The target is a type II toxin-antitoxin system RelE/ParE family toxin from Planctomycetia.

Target sequence: MFEYEWLEPILDKLTRIYVSLDVPSRDRMAGAVEGFNARLASEPLDVGESRVGGYRVAFVSVLMITFHVNLTTRRVRVTDVIRFGR

Starting nanobody, numbered sequentially along its chain: QVQLVESGGGLVQTGGSLRLSCAASGRTSSIGVMGWFRQAPGKEREFVSSIRFSTGAIFYANSVKGRFTISRDNAKNTVYLQMNSLKAEDTAVYYCAAGGRQMPFPGLARGYDYWGQGTQVTVSS

Predicted starting complex, target first:
């Protein structure tokens, strides 16, 4: 089990992207992010692609999400989100 | 562990103003986001506004932008909703809600852990 958290300013970025979408797209993104968070709690090393320094990048709905996995503390920290695609 | 109490609802004419208050009590240190929702008869509960405490970030539903203002008393766990230029479409029960610091979508009711009982706002011509 891993503990995950999003940096709170990054949650604000997520909300800004969310409110820019039409209602069906909002519902899809919300569900995708909920599933992504569940995977971070259980299998963070199976999510996305590895980068330097313990960072990983995942594509979730229209989002590109950057997160760090600390294997020593078993903590995941989401450090960025941007709208990707379309 | 957290109680929310709304006040300030009432009857007002179109074009008028009301100010709603929501006071939080109990174990309020866990609160990271507070928001307002509303529900008109026969409709689903809809998001109105929210504020994230740590960042000060504020969001509004498009239907209320420019007319409603959310604010927070920095010394207290109280948020306000100033409602100006009220329209008949604003008639609803208004609910205050509070959620944790990790809430990803302040616009979604299911993310909020605590809810007030609601206060009626009625806008008449």
């Amino acid at each position: 089990m891993f503990e995950y958290e999003w940096l709170e300013p990054i949650l604000d970025k997520l909300t800004r992207i969310y409110v820019s979408l039409d209602v069906p797209s909002r519902d899809r993104m919300a569900g995708a992010v909920e599933g992504f968070n569940a995977r971070l709690a259980s299998e963070p090393l199976d999510v996305g692609e590895s980068r330097v320094g313990g960072y990983r990048v995942a594509f979730v709905s229209v989002l590109m999400i950057t997160f760090h996995v600390n294997l020593t503390t078993r903590r995941v920290r989401v450090t960025d989100v941007i709208r990707f695609g379309r | 562990q957290v109680q929310l109490v709304e006040s300030g609802g009432g009857l007002v004419q179109t074009g008028g103003s009301l100010r709603l208050s929501c006071a939080a009590s109990g174990r309020t240190s866990s609160i990271g986001v507070m928001g307002w929702f509303r529900q008109a008869p026969g409709k689903e509960r809809e998001f109105v506004s929210s504020i994230r405490f740590s960042t000060g970030a504020i969001f509004y539903a498009n239907s209320v932008k420019g007319r409603f203002t959310i604010s927070r008393d920095n010394a207290k766990n109280t948020v306000y909703l100033q409602m100006n230029s009220l329209k008949a479409e604003d008639t609803a029960v208004y609910y205050c809600a509070a959620g944790g610091r990790q809430m990803p979508f302040p616009g979604l009711a299911r993310g909020y852990d605590y809810w007030g009982q609601g206060t009626q706002v009625t806008v008449s011509s």

All the structures and outcomes described here are predicted by a model, and none has been measured in an experiment.

## Asparagine at 101

What happens when the binder's CDR3 takes the change Arg101Asn? By the model, the design becomes less likely to bind, so the starting nanobody stays. Arginine rests against the target's Glu8, and asparagine keeps that contact and adds a hydrogen bond. However, it gives up a positive charge beside an acidic residue, which may matter more.

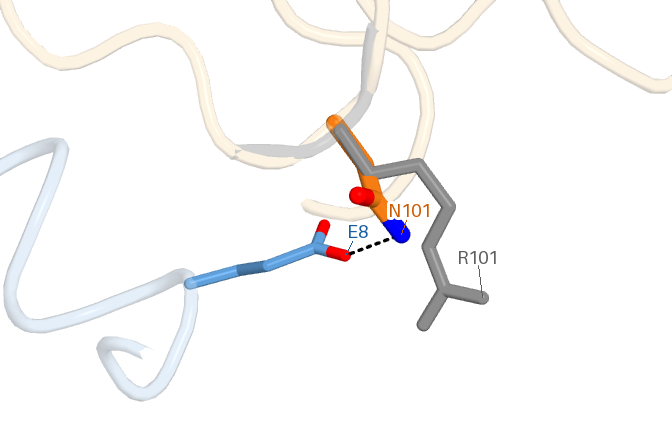
Arg101Asn beside Glu8, with the old side chain in gray, the new one in orange and the target's residues in blue. These views use one predicted model apiece and draw its polar contacts as dashes; the text counts only contacts that most of the models share.

## Positions 101 and 104

How do two hydrophobic changes in CDR3, Arg101Phe and Pro104Ile, fare together? Predicted binding becomes far less likely, and both are dropped. Phe101 only grazes the target's Glu8 and Leu11. Ile104 reaches the target's Trp6 and Leu11 but loses proline's backbone hydrogen bond to Thr15. Losing the charge at 101 could be the cause, though this step cannot separate the two changes.

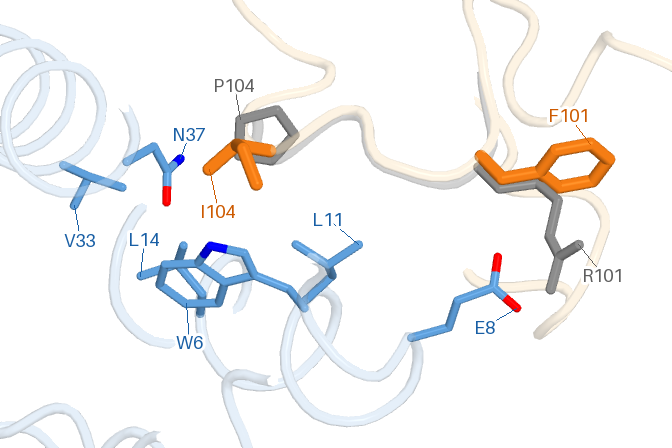
Pro104Ile and Arg101Phe with the target's Trp6, Glu8, Leu11, Leu14, Val33 and Asn37.

## Positions 59 and 101

What if Phe59Leu in CDR2 accompanies Arg101Lys? The model finds binding about as likely as before, and neither is kept. Leu59 trades the target's Thr15 and Arg16 for Val19. Lys101 hardly touches Glu8 or Leu11 but stays positive, which suggests that charge counts for more than close packing here.

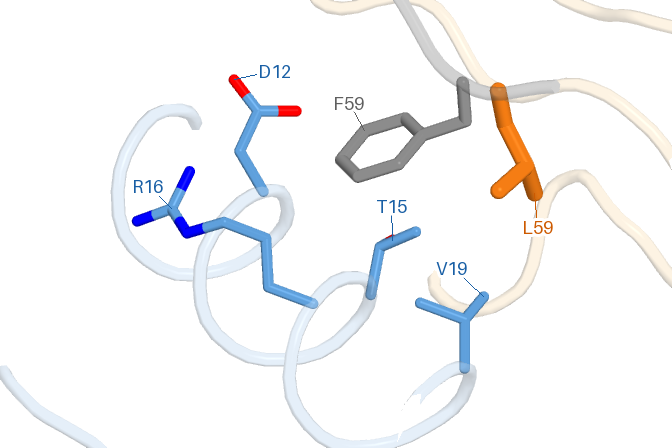
Phe59Leu with the target's Asp12, Thr15, Arg16 and Val19.

## Serine at 57 and 101

What comes of Ala57Ser in CDR2 with Arg101Ser? This pair is less likely to bind in the model and is discarded. Ser57 keeps alanine's contact with the target's Asp12 and adds a hydrogen bond, while Ser101 only brushes Glu8 and Leu11. The result fits a preference for positive charge at 101, although either change could contribute.

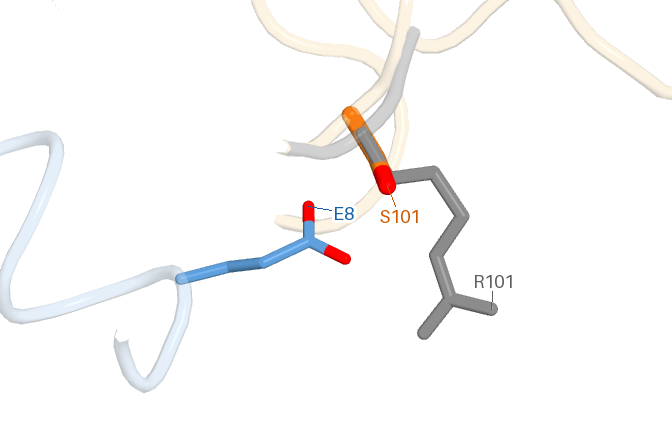
Arg101Ser near the target's Glu8.

## Glutamate at 111

What does Gly111Glu do in CDR3? It makes the nanobody more likely to bind, by the model, and gives a new best design so far. Glycine has no stable contact with the target, and glutamate sits near the target's Glu34. Like charges should repel, so the contacts do not explain the gain.

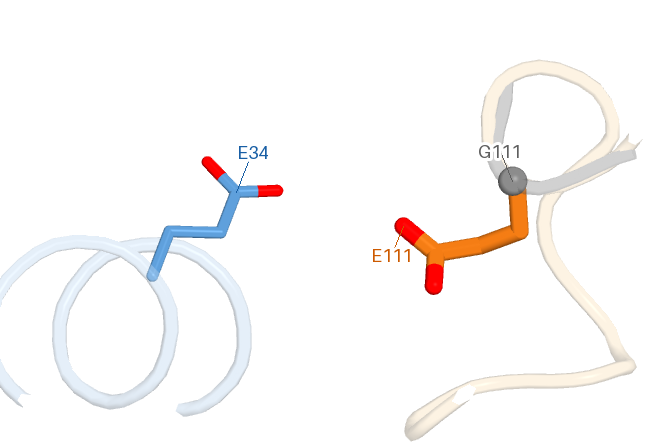
Gly111Glu near the target's Glu34.

## Positions 57 and 104

How does the design respond to Ala57Phe with Pro104Leu? The predicted chance of binding rises, and both changes are carried forward. Phe57 extends from the target's Asp12 to Thr15 and Arg16, as the binder's Phe59 exchanges Arg16 for Val19. Leu104 gives up the backbone hydrogen bond to Thr15 and settles against the target's Trp6, Leu14 and Val33. Both cover more surface, and either could account for the gain.

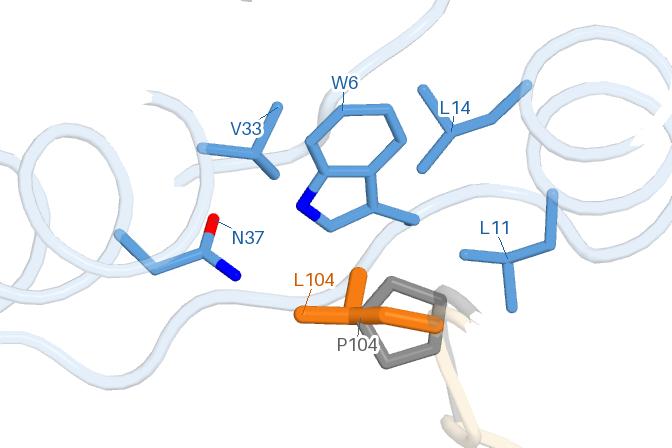
Pro104Leu with the target's Trp6, Leu11, Leu14, Val33 and Asn37.

## Positions 105 and 108

What follows from Phe105Leu and Leu108Arg in CDR3? The model sees little difference in the likelihood of binding, so neither is adopted. Leu105 retains the target's Leu14, Tyr18, Met29 and Ala30 but loses Val33. Arg108 lies against Tyr18, which leucine only skims, and forms a salt bridge with Glu34. A loss and a gain may cancel, or both may be minor.

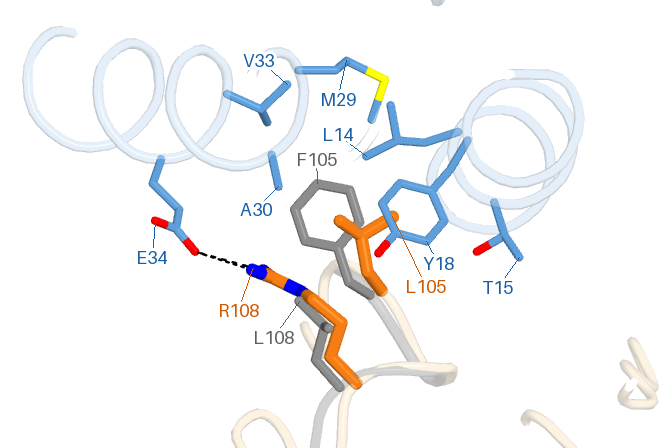
Phe105Leu and Leu108Arg with the target's Leu14, Thr15, Tyr18, Met29, Ala30, Val33 and Glu34.

## Leucine at 107

What is the effect of Gly107Leu in CDR3? Binding is predicted to be more likely, and the change joins the best design so far. Glycine makes no lasting contact, whereas leucine nestles against the target's Tyr18 and Val19. Covering these hydrophobic helix residues plausibly explains the gain, even though the binder's Phe59 loses Thr15.

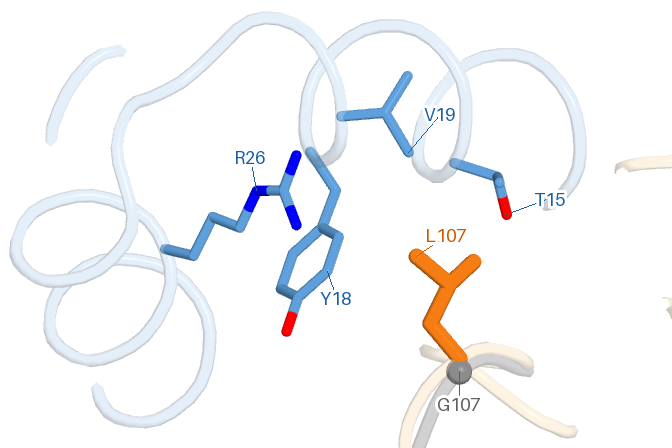
Gly107Leu with the target's Thr15, Tyr18, Val19 and Arg26.

## Isoleucine at 54

Does Ser54Ile in CDR2 matter? The modelled likelihood of binding hardly moves, and serine stays. Isoleucine replaces a hydrogen bond to the target's Glu8 with packing against the same residue, and the binder's Arg52 now leans on Glu8 too. That hydrogen bond appears replaceable.

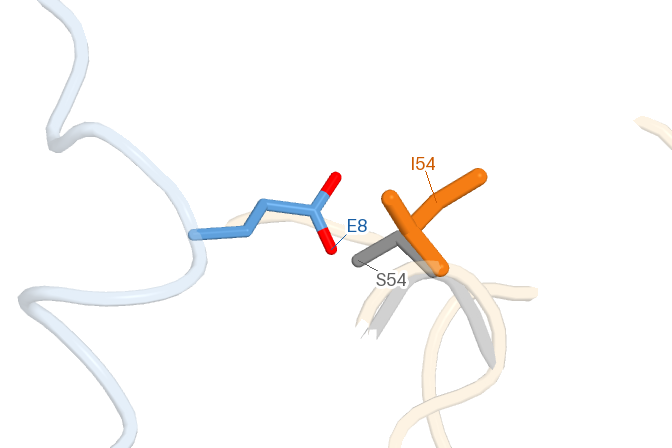
Ser54Ile beside the target's Glu8.

## Proline at 104

What happens when Leu104Pro restores the original residue? The design is about as likely to bind, by the model, and leucine is retained. Proline loses the packing against the target's Trp6 and Val33 and only grazes Leu11, Leu14 and Thr15. Since this costs so little, the earlier joint gain may owe more to Phe57, though Leu107 has arrived in between.

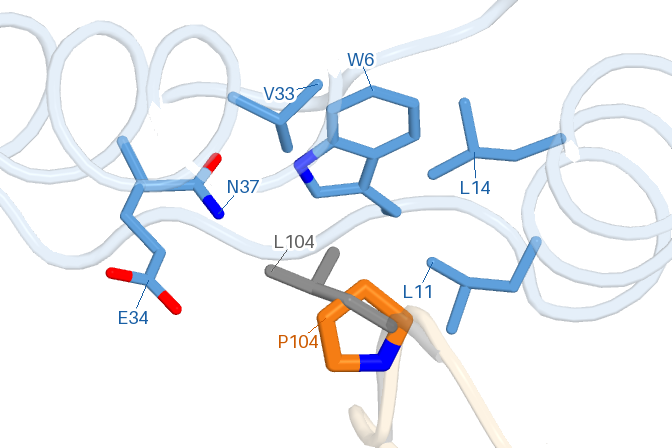
Leu104Pro with the target's Trp6, Leu11, Leu14, Val33, Glu34 and Asn37.

## Tyrosine at 105

What does the added hydroxyl of Phe105Tyr do? It leaves the predicted chance of binding essentially unchanged, so phenylalanine remains. Tyrosine holds the target's Leu14, Tyr18, Met29 and Ala30 and loses only Val33. Either ring seems to cover this hydrophobic patch adequately.

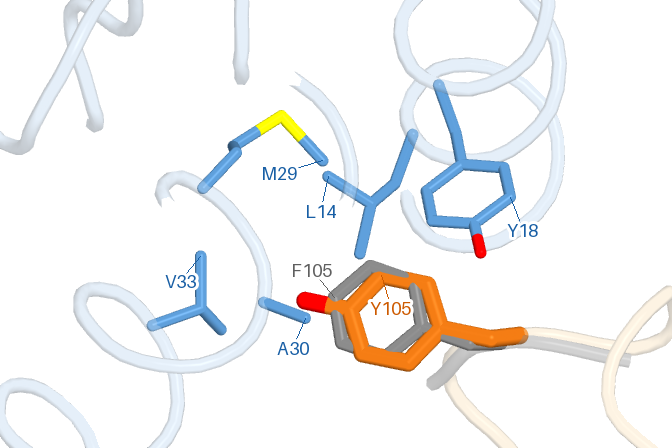
Phe105Tyr with the target's Leu14, Tyr18, Met29, Ala30 and Val33.

## Positions 101 and 106

How do Arg101Leu and Pro106Gly fare in CDR3? The model rates the pair far less likely to bind, and it is set aside. Leu101, like arginine in the best design so far, scarcely meets the target's Glu8 and Leu11, and Gly106 loses proline's faint touch on Thr15. Such small contact changes explain little. Removing a positive charge and loosening the loop with glycine are both possible causes.

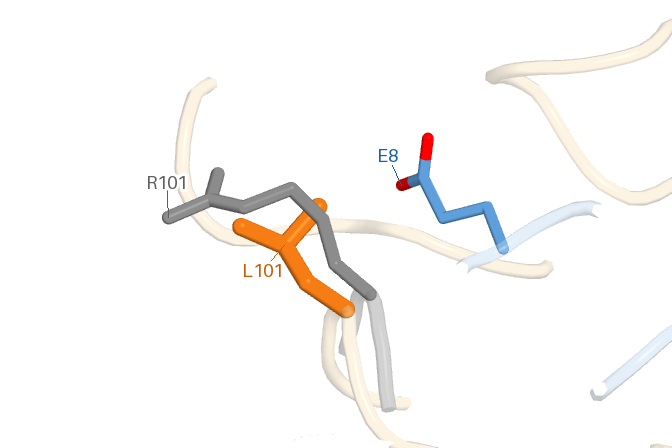
Arg101Leu near the target's Glu8.

## Isoleucine at 52

What about Arg52Ile in CDR2? On its own, it makes binding far less likely in the model, so arginine stays. Arg52 lies against the target's Leu11 and forms a salt bridge with Asp12, whereas isoleucine makes no consistent contact. The binder's Ser54 and Thr55 also lose Glu8, suggesting that arginine holds this loop against the acidic stretch of helix.

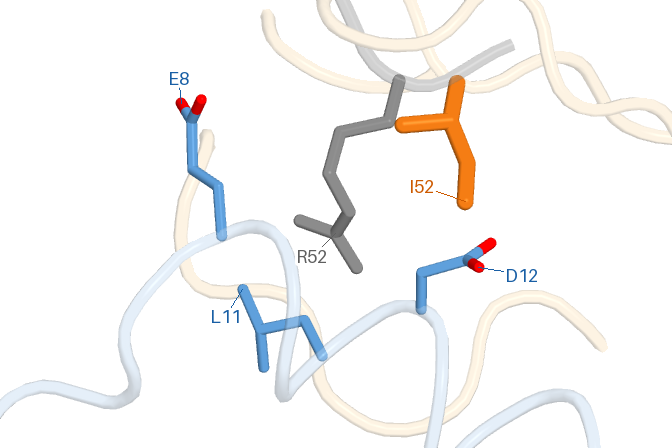
Arg52Ile with the target's Glu8, Leu11 and Asp12.

## Tyrosine at 102, threonine at 107

What results from Gln102Tyr with Leu107Thr in CDR3? The predicted likelihood of binding falls, and neither is kept. Glutamine rests on the target's strand at Glu5 and Trp6 and hydrogen-bonds to the Trp6 backbone. Tyrosine bonds to Glu5 instead and touches Glu8 and Leu11. The smaller Thr107 hardly reaches Tyr18 and Val19, so either lost interaction may be responsible.

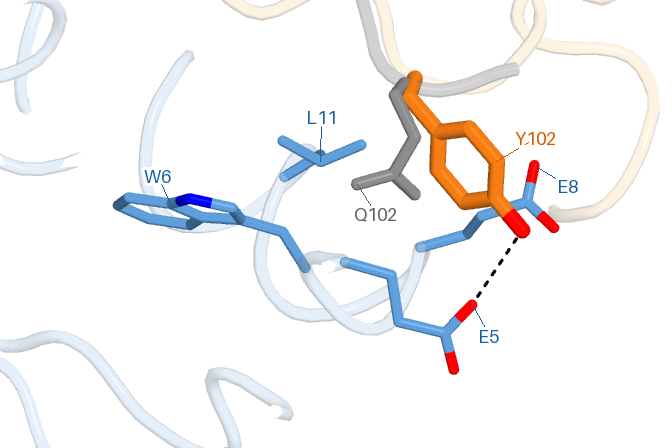
Gln102Tyr with the target's Glu5, Trp6, Glu8 and Leu11.

## Positions 55 and 107

Where does Thr55Ile in CDR2, together with Leu107Asn, lead? It gives a design far less likely to bind, by the model, and both are discarded. Ile55 still touches the target's Asp12 but loses threonine's hydrogen bond to it, along with the contacts to Glu8 and Pro9. Asn107 hydrogen-bonds to Tyr18 but leaves Val19. Each change may mismatch its surroundings, one hydrophobic beside acids and the other polar on a greasy surface.

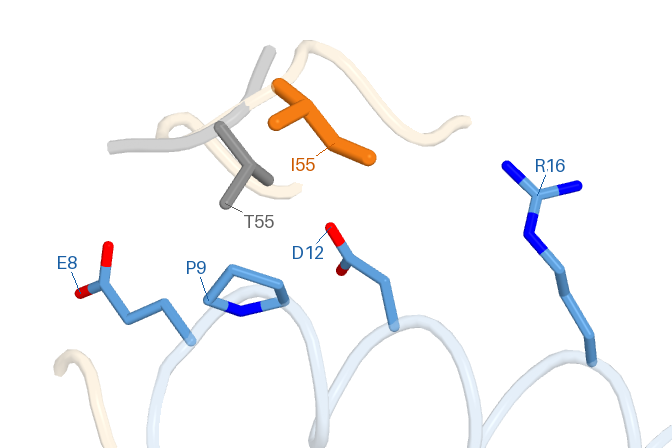
Thr55Ile with the target's Glu8, Pro9, Asp12 and Arg16.

## Positions 102 and 105

What if Gln102Asn is paired with Phe105Leu? The model considers binding less likely, and the best design so far stands. The shorter Asn102 loses the target's Glu5 and Trp6, backbone hydrogen bond included, and only skims Leu11. Leu105 again loses just Val33. Its earlier tolerance points toward position 102, though Arg108 may have compensated in that step.

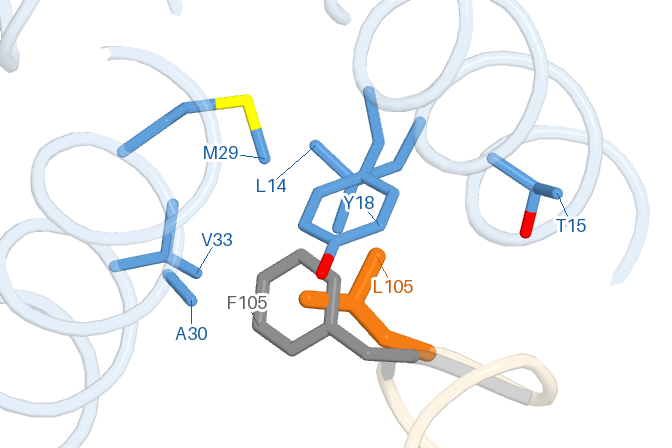
Phe105Leu with the target's Leu14, Thr15, Tyr18, Met29, Ala30 and Val33.

## Valine at 102, aspartate at 107

How does the design take Gln102Val and Leu107Asp? Its predicted chance of binding drops sharply, so neither carries forward. Val102 loses the target's strand and just brushes Leu11. Asp107 hydrogen-bonds to Tyr18 but gives up Val19 and puts a charge on hydrophobic surface. Both are plausible costs, and their shares are unknown.

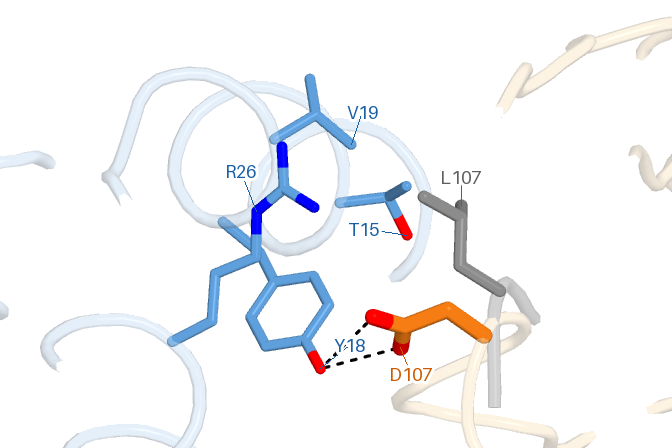
Leu107Asp with the target's Thr15, Tyr18, Val19 and Arg26.

## Tyrosine at 59

Does Phe59Tyr make a difference? By the model, binding is about equally likely, and phenylalanine is kept. Both rings rest on the target's Val19, and the hydroxyl finds no new partner there, which fits a tolerant position.

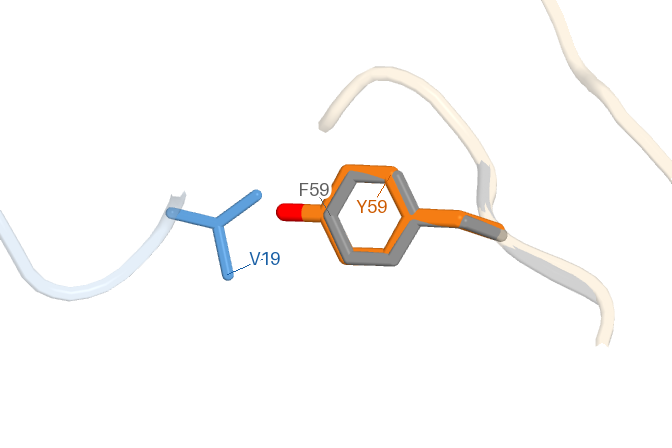
Phe59Tyr beside the target's Val19.

## Positions 57 and 105

What happens with Phe57Leu and Phe105Ser? The nanobody becomes much less likely to bind in the model, and both are dropped. Leu57 keeps the target's Asp12 and Arg16 but loses Thr15. Ser105 retains only Tyr18, leaving Leu14, Met29, Ala30 and Val33. Uncovering that patch looks like the larger cost, although neither change is tested alone.

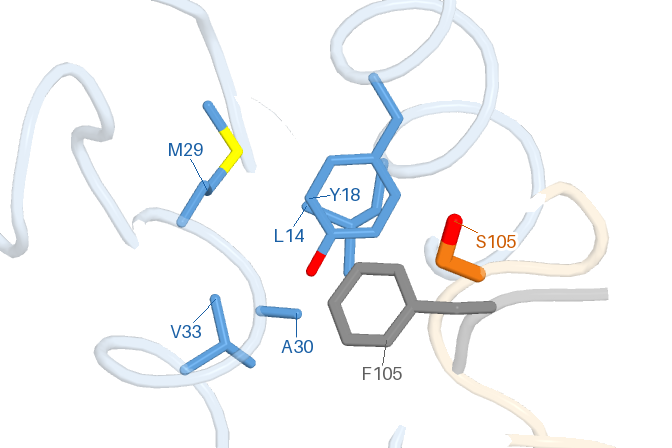
Phe105Ser with the target's Leu14, Tyr18, Met29, Ala30 and Val33.

## What the target favors

The best design overall carries Ala57Phe, Pro104Leu, Gly107Leu and Gly111Glu. The model finds it far more likely to bind than the starting nanobody and is confident in its predicted interface.

Final sequence: QVQLVESGGGLVQTGGSLRLSCAASGRTSSIGVMGWFRQAPGKEREFVSSIRFSTGFIFYANSVKGRFTISRDNAKNTVYLQMNSLKAEDTAVYYCAAGGRQMLFPLLAREYDYWGQGTQVTVSS

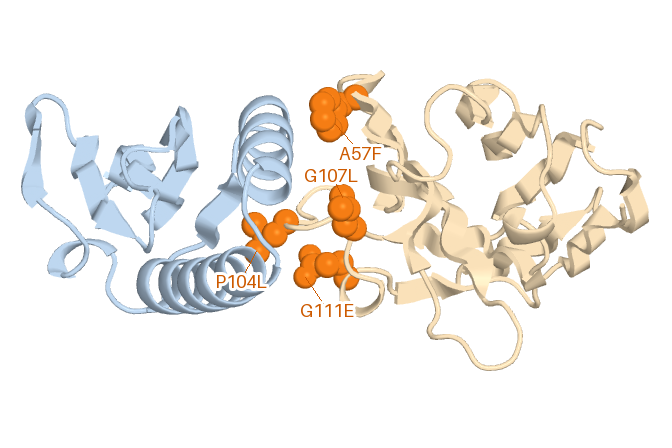
The whole final complex, with the target in pale blue, the binder in pale orange and the side chains that differ from the start as orange spheres.

At the target's acidic Glu8 and Asp12, the predictions favor binder Arg52 for its salt bridge and a positive residue at 101. They probably also favor Thr55 for its hydrogen bond, with Phe57 spreading along the same helix. Gln102 appears to suit the neighboring strand, reaching the backbone of the target's Trp6, though it is only ever replaced alongside another change.

On the hydrophobic side, the predictions favor a large side chain at binder position 105, such as phenylalanine or tyrosine, against the target's Leu14, Tyr18, Met29 and Ala30. They also favor Leu107 over the target's Tyr18 and Val19. Binder positions 54, 59 and 104 allow some variety, and Glu111 helps for reasons the contacts do not reveal.

The predictions argue against removing the positive charge at 52 or 101 and, with evidence only from paired changes, against serine at 105, glycine at 106 or polar residues at 107. A new hydrogen bond does not by itself make a design more likely to bind in the model.